Designing a minibinder for an LppA-like lipoprotein

The target is an LppA-like lipoprotein from Thermomonosporaceae, or possibly one domain of it: MKVTRICALVLALGSGCAHGMTLPEAADRLESDSRGVLAEGARRLGAPGARPRIVFNDRHPCGGGRSRRLLRGTVPLRHGPDPRVDLDNATDVTIGLARARGYRLERPPAITRKFRTFTMAREGSIVRMVVQLHGGHHSSMRIDASTVCLPGA

The starting binder has 69 residues: MSERSREIHAQILYVILQMLDAGVSASTIAAIIEAFVGDADELTEAQKRRLLRKLRRELRRAERRRARQ

The predicted pose of the binder on its target:
């Protein structure tokens, strides 16, 4: 019985970090990561003069004294004659930028000729980015980032 | 075709759930689904209609489950 209690304590200490983040900490992480991916995305993939645009960055109530942070950002992308080539490159670059920040690709991207969409997650999915890449004449990257519902402001 | 349709269904269903969790409105998600399925050039129009009906049904189910939380 003593060995079982020691193992449970060790597991609790080892696993508690995944859901120990406060909403301010998770929101800061989400904002920093999203701005970084959008900024580097604009630099590597952007149309001439492209700059990232934050559409919103807001706190939303979840009920029960909990809230979450939601952020949407966009970048106009350059395009050539073949949207598949552009999007394959943009997908690889964007996944790499998110991986450099500790995100993992949760499933293979959804793929059509002019669209890619996928989800990157970190911190046991406390912070998640849904990425949408649109090819063709109005090529763009859109990130919808979110935290889970957490107690706090 | 059937393989491609199943692949798109699985990929998009997961993305639907993630977009809802990210606070994207159901109407915006529906428009994204339509654009994605419409761009799936390997599918016939009948296959696209069938896939859209399935994905819209899944969106409604997911929305109802979220409303219960």
């Amino acid at each position: 019985m003593k060995v079982t209690r020691i193992c449970a304590l060790v597991l609790a200490l080892g696993s508690g970090c995944a859901h120990g983040m406060t909403l301010p900490e998770a929101a800061d992480r989400l904002e920093s990561d999203s701005r970084g991916v959008l900024a580097e995305g604009a630099r590597r993939l952007g149309a001439p003069g492209a700059r990232p645009r934050i559409v919103f960055n807001d706190r939303h109530p979840c009920g029960g004294g909990r809230s979450r942070r939601l952020l949407r950002g966009t970048v106009p992308l350059r395009h050539g004659p073949d949207p598949r080539v552009d999007l394959d490159n943009a997908t690889d670059v964007t996944i790499g930028l998110a991986r450099a920040r500790g995100y993992r690709l949760e499933r293979p991207p959804a793929i059509t000729r002019k669209f890619r969409t996928f989800t990157m997650a970190r911190e046991g999915s406390i912070v998640r980015m849904v990425v949408q890449l649109h090819g063709g004449h109005h090529s763009s990257m859109r990130i919808d980032a979110s935290t889970v519902c957490l107690p706090g402001a | 075709m059937s393989e491609r349709s199943r692949e798109i269904h699985a990929q998009i269903l997961y993305v639907i759930l993630q977009m809802l969790d990210a606070g994207v409105s159901a109407s915006t998600i529906a428009a994204i689904i339509e654009a994605f399925v419409g761009d799936a050039d390997e599918l016939t129009e009948a296959q696209k209609r069938r896939l859209l009906r399935k994905l819209r049904r899944e969106l409604r189910r997911a929305e109802r489950r979220r409303a219960r939380q």

The site spans several strands of the target and their neighboring loops. It includes a stretch from Glu106 to Thr119 and four more distant arginines, Arg68, Arg72, Arg128 and Arg142. The binder meets it mainly with the first two of its three helices. Every structure here is a model, and every gain, loss or tie is a computational estimate. Mutations are always in the binder, and each mutant is compared with the parent sequence, the best design up to that point.

What happens when Ala35 goes to Glu and Phe36 to Val, side by side in helix 2? Predicted binding is reduced. In the parent, both touch the target's Phe115, and Phe36 also lies against its Ala110, Ile111 and Thr112. The mutant cannot be placed reliably, so its contacts are unknown and neither mutation can be singled out.

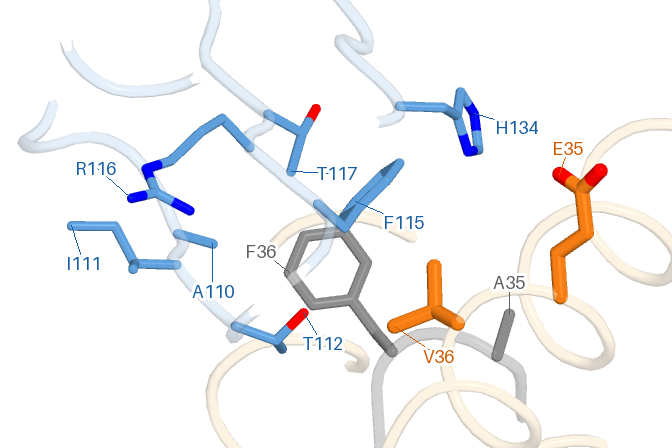
Ala35 to Glu and Phe36 to Val near target Ala110 to Thr112 and Phe115, with old side chains gray, new ones orange and target residues blue. Only one of the repeated predictions is pictured each time, with dashes for its possible hydrogen bonds; the text follows the consensus of the predictions, so the two can differ.

What about Thr28 to Glu, earlier in the same helix? This mutant scores far above the parent. Threonine only grazes the target's Arg142, whereas glutamate forms salt bridges with both Arg142 and Arg72. A longer, negatively charged side chain appears well suited to this pair of positive charges. The parent sequence now carries Glu28.

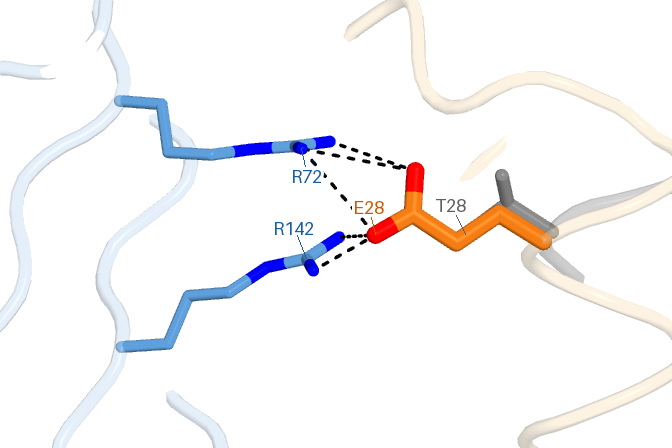
Thr28 to Glu beside target Arg72 and Arg142.

How does helix 2 respond to Glu28 to Asp together with Asp39 to Ile? Predicted binding falls sharply, and no dependable pose emerges. Aspartate keeps the charge at 28 but may be too short for the arginines. Isoleucine cannot reproduce the polar contacts of Asp39, which hydrogen-bonds to the target's Thr112 and the backbone of Arg113 and Lys114, and pairs with the charge of Arg113. Either change could be responsible.

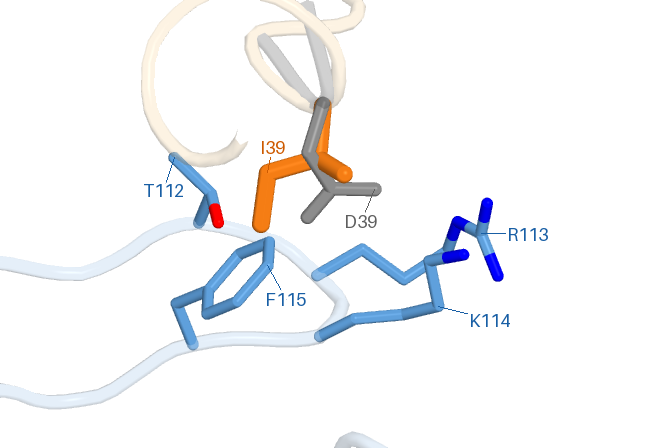
Asp39 to Ile, laid onto the parent's pose, with target Thr112 to Phe115.

Suppose Asp21 goes to Pro in helix 1, and Arg66 to His in helix 3? The pair is expected to hurt. Position 21 keeps its backbone hydrogen bond to the target's Arg68 but loses a salt bridge with Arg128. His66 removes a positive charge near Arg68, and the binder's Met19 gains contact with target Val130. The lost bridge, or proline straining the helix, may outweigh these benefits.

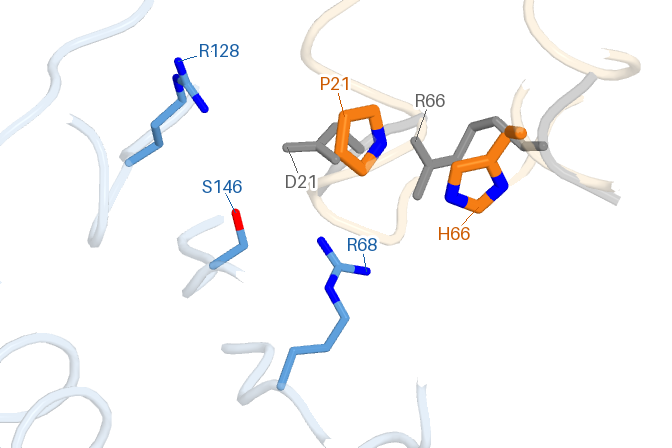
Asp21 to Pro and Arg66 to His, with target Arg68, Arg128 and Ser146.

And Glu28 to Asp combined with Phe36 to Asn, both in helix 2? The mutant scores far below the parent and has no trustworthy placement. Asparagine is small and polar, probably a poor substitute for a ring resting on the target's Ala110 to Thr112 and Phe115. Since the acid at 28 is also shortened, the cost cannot be divided.

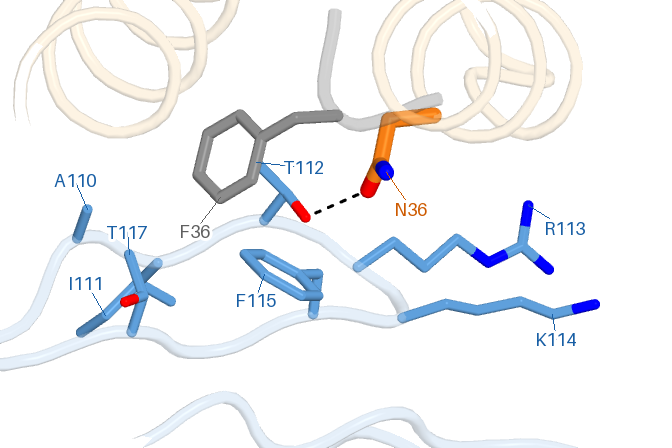
Phe36 to Asn, with target Ala110 through Phe115 and Thr117.

What does Ala35 to Glu do alone? Predicted binding is essentially unchanged. Glutamate leans on the target's Phe115 as alanine does and adds no new partner, so this helix 2 position seems to have room for a longer, charged side chain. The parent keeps its alanine.

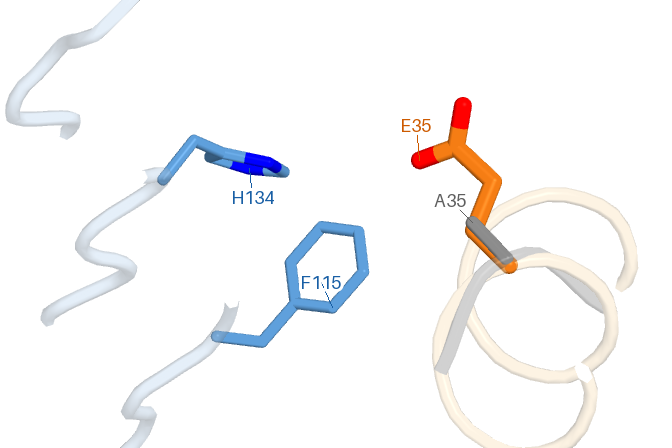
Ala35 to Glu beside target Phe115 and His134.

Next door, what comes of Phe36 to Met? It scores about level with the parent, which is retained. Methionine stays on the target's Phe115 but loses Ala110, Ile111 and Thr112. Elsewhere, the binder's Arg4 loses a hydrogen bond to the Ile111 backbone, while its Asp39 settles against target Arg113. A long, flexible, hydrophobic side chain can apparently stand in for the ring.

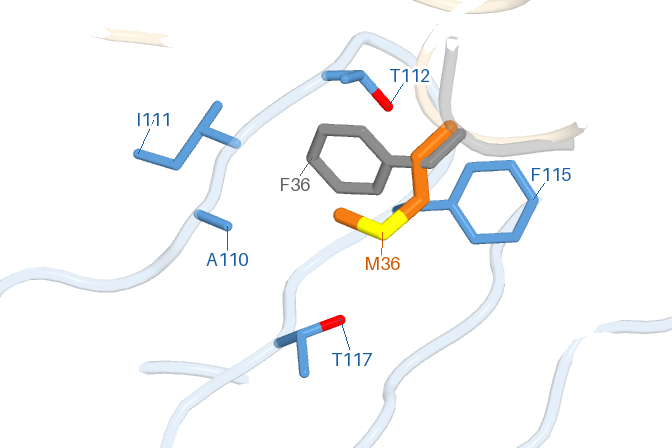
Phe36 to Met, with target Ala110, Ile111, Thr112 and Phe115.

How does Asp41 to Ser fare, in the loop after helix 2? The mutation is expected to hurt. Aspartate forms a salt bridge with the target's Arg113, while neutral serine finds no lasting partner. The hydrogen bond from binder Arg4 also disappears. The likely lesson is that Arg113 favors a second acid alongside the binder's Asp39.

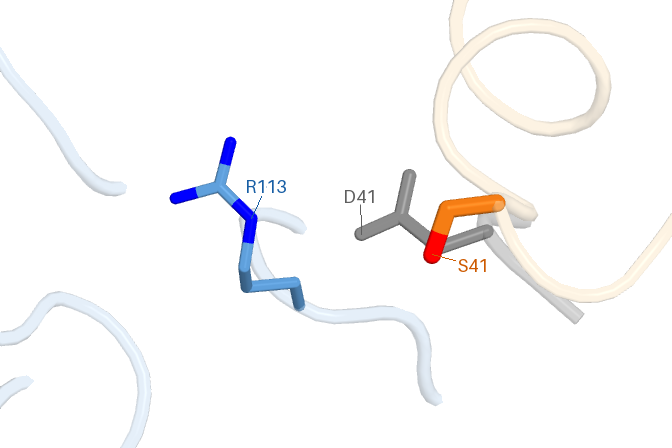
Asp41 to Ser beside target Arg113.

Back in helix 2, what is the effect of Ala35 to Gly? Predicted binding is reduced. Without the methyl group, contact with the target's Phe115 almost vanishes. Glycine also tends to destabilize helices, and either explanation fits the tolerance of both alanine and glutamate here.

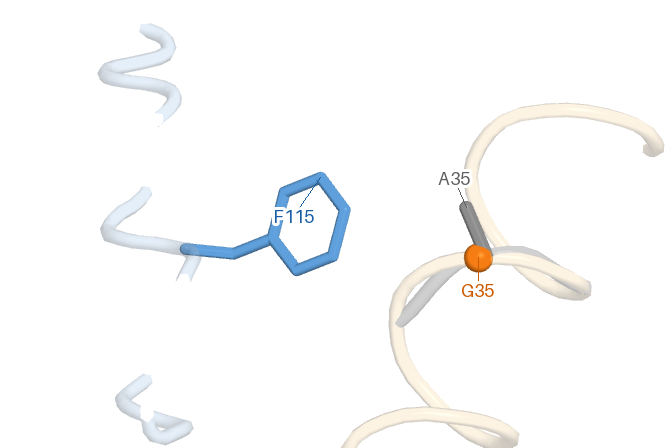
Ala35 to Gly beside target Phe115.

What if Phe36 to Val is made by itself? This mutant scores below the parent. Valine reaches the target's Phe115 but not Ala110, Ile111 or Thr112. Methionine gives up the same contacts without penalty, so those losses alone do not explain the result. Valine may fill less space, or its branched shape may sit less well in the helix.

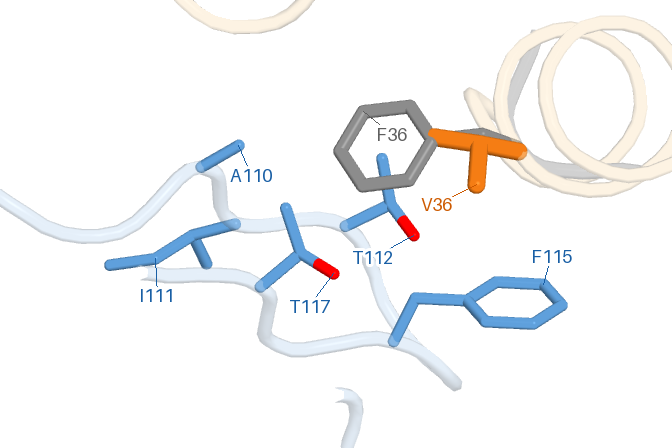
Phe36 to Val, with target Ala110, Ile111, Thr112 and Phe115.

Near the start of helix 1, what follows from Arg4 to Leu? Predicted binding drops. Arginine donates a hydrogen bond to the backbone of the target's Ile111, whereas leucine has no side-chain donor and makes no stable contact. That bond may contribute, but the Met36 mutant loses it without cost, so it is probably only part of the explanation.

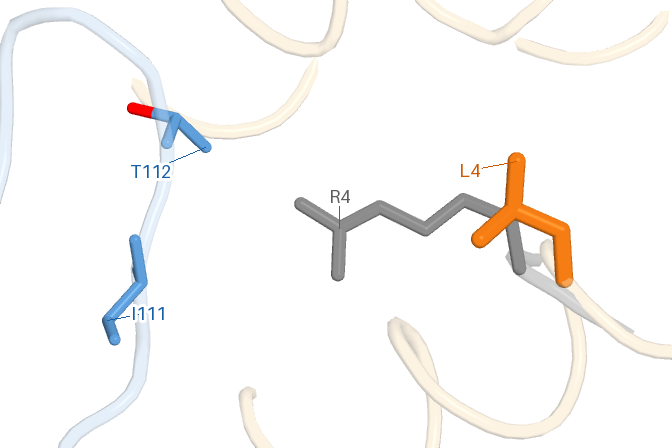
Arg4 to Leu near target Ile111 and Thr112.

What of Tyr14 to Leu in helix 1, paired with Asp39 to Ser in helix 2? Together they are expected to hurt badly, and the binder's position becomes uncertain. Tyr14 hydrogen-bonds to the target's Glu106 and rests against Arg107; leucine has neither its hydroxyl nor its ring. Serine lacks the charge that Asp39 offers target Arg113. Two separate anchors may be weakened at once.

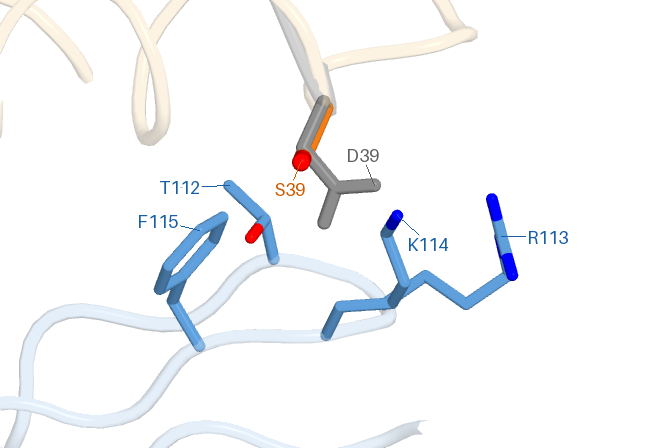
Asp39 to Ser, laid onto the parent's pose, with target Thr112 to Phe115.

How do Val15 to Gln and Ala22 to Val, both along helix 1, compare with the parent? Predicted binding is improved. Val15 touches only the target's Thr117, while glutamine also reaches Phe118 and hydrogen-bonds to the side chain and backbone of Thr119. Ala22 touches only target Asp144, while valine adds Arg128, Val130 and Ser146. The binder's Ile12, Met19 and Ile32 gain contacts too, though its Ala35 and Asp39 leave Phe115. An amide suits a strand's exposed polar groups, and valine plausibly fills spare room, but their shares are unknown. Both join Glu28 in the parent sequence.

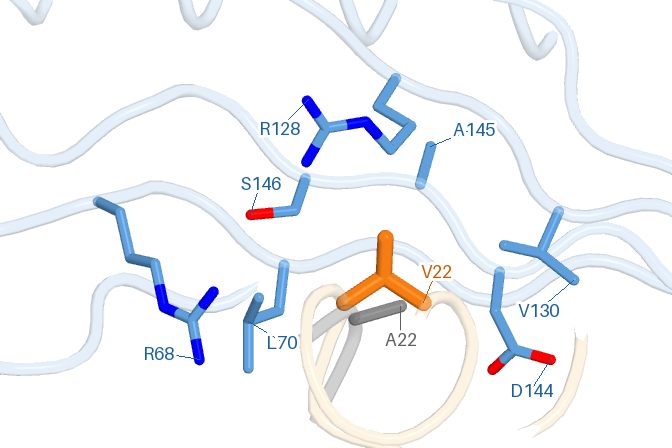
Ala22 to Val among target Arg128, Val130, Asp144 and Ser146.

What happens with Gln15 to Phe in helix 1 and Phe36 to Tyr in helix 2? The mutant scores below the new parent. Phe15 lies against the target's Ala110, Thr117 and Phe118 but forfeits the hydrogen bonds to Thr119. Tyr36 keeps most of its packing and hydrogen-bonds to the backbone of target Ile111. The binder's Ile12, Tyr14 and Gln18 each lose a contact. The bulky ring at 15 may disturb helix 1, although tyrosine could share the blame.

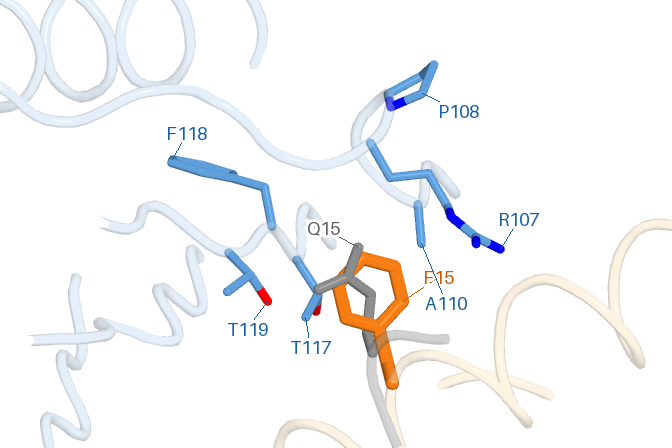
Gln15 to Phe, with target Ala110, Thr117, Phe118 and Thr119.

One turn along helix 1, where does Met19 to Lys lead? Predicted binding is reduced. Methionine nestles against the target's Thr117 and Gln132. Lysine hydrogen-bonds to both, and helix 2 rearranges its contacts around target Phe115. The new bonds may not repay the cost of drawing a charge out of water, especially on an arginine-rich surface.

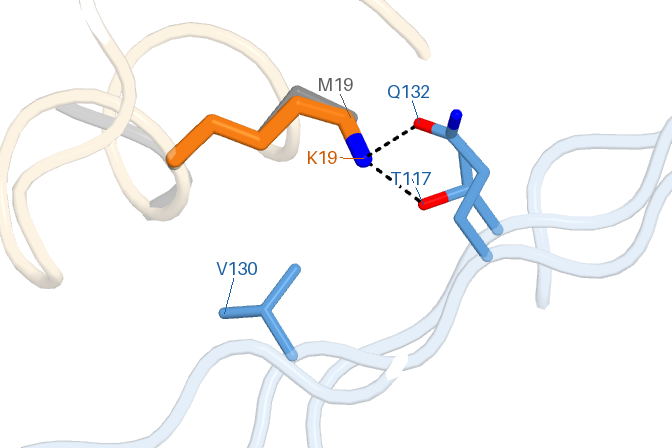
Met19 to Lys, with target Thr117, Val130 and Gln132.

And what about Phe36 to Asn with Asp39 to Trp, in helix 2? Predicted binding is greatly reduced. Asn36 retains the target's Phe115 and bonds to Thr112 through its backbone, but loses the ring's other packing. Trp39 lies against target Arg113 to Phe115 and makes a backbone hydrogen bond, yet the salt bridge and side-chain hydrogen bonds are gone. Binder Gln15 also loses its bond to the Thr119 backbone. Bulk seems a poor replacement for this polar network, though the two mutations cannot be separated.

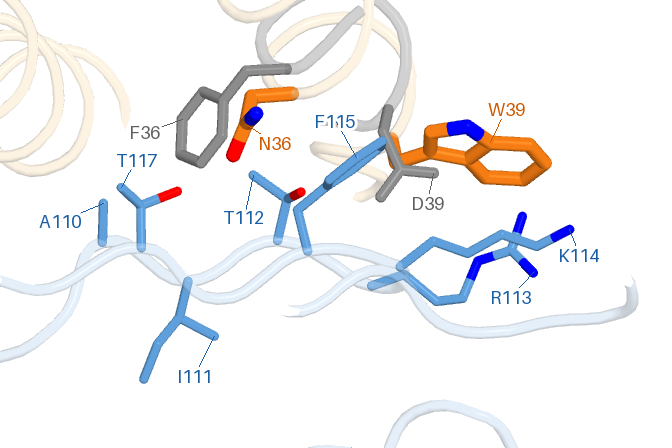
Phe36 to Asn and Asp39 to Trp, with target Ala110 through Phe115 and Thr117.

The best design carries Val15 to Gln, Ala22 to Val and Thr28 to Glu, and it scores far above the start, with a confidently predicted interface: MSERSREIHAQILYQILQMLDVGVSASEIAAIIEAFVGDADELTEAQKRRLLRKLRRELRRAERRRARQ

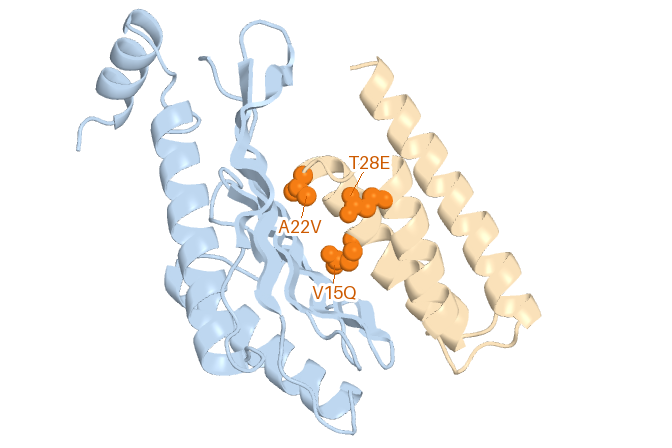
The final complex, with the target pale blue, the binder pale orange and side chains that differ from the start as orange spheres.

The predictions favor a binder that answers this target's arginines with acids. The clearest case is Glu28, facing target Arg72 and Arg142, followed by Asp41 at Arg113. Asp39 at the same loop and Asp21 at Arg128 also look worth keeping, though they are only changed in combination.

Along helix 1, the models favor Arg4 near the target's Ile111, uncharged Met19 against Thr117 and Gln132, and the pairing of a hydrogen-bonding Gln15 at Thr119 with a compact Val22 near Val130. Tyr14 supplies a modelled hydrogen bond to target Glu106. In helix 2, position 36 does best with a large hydrophobic side chain, Phe or Met, against target Phe115, while 35 accepts Ala or Glu. The predictions argue against Leu4, Lys19, Gly35, Val36 and Ser41, and most strongly against combinations that shorten Glu28 or remove the acid at 39.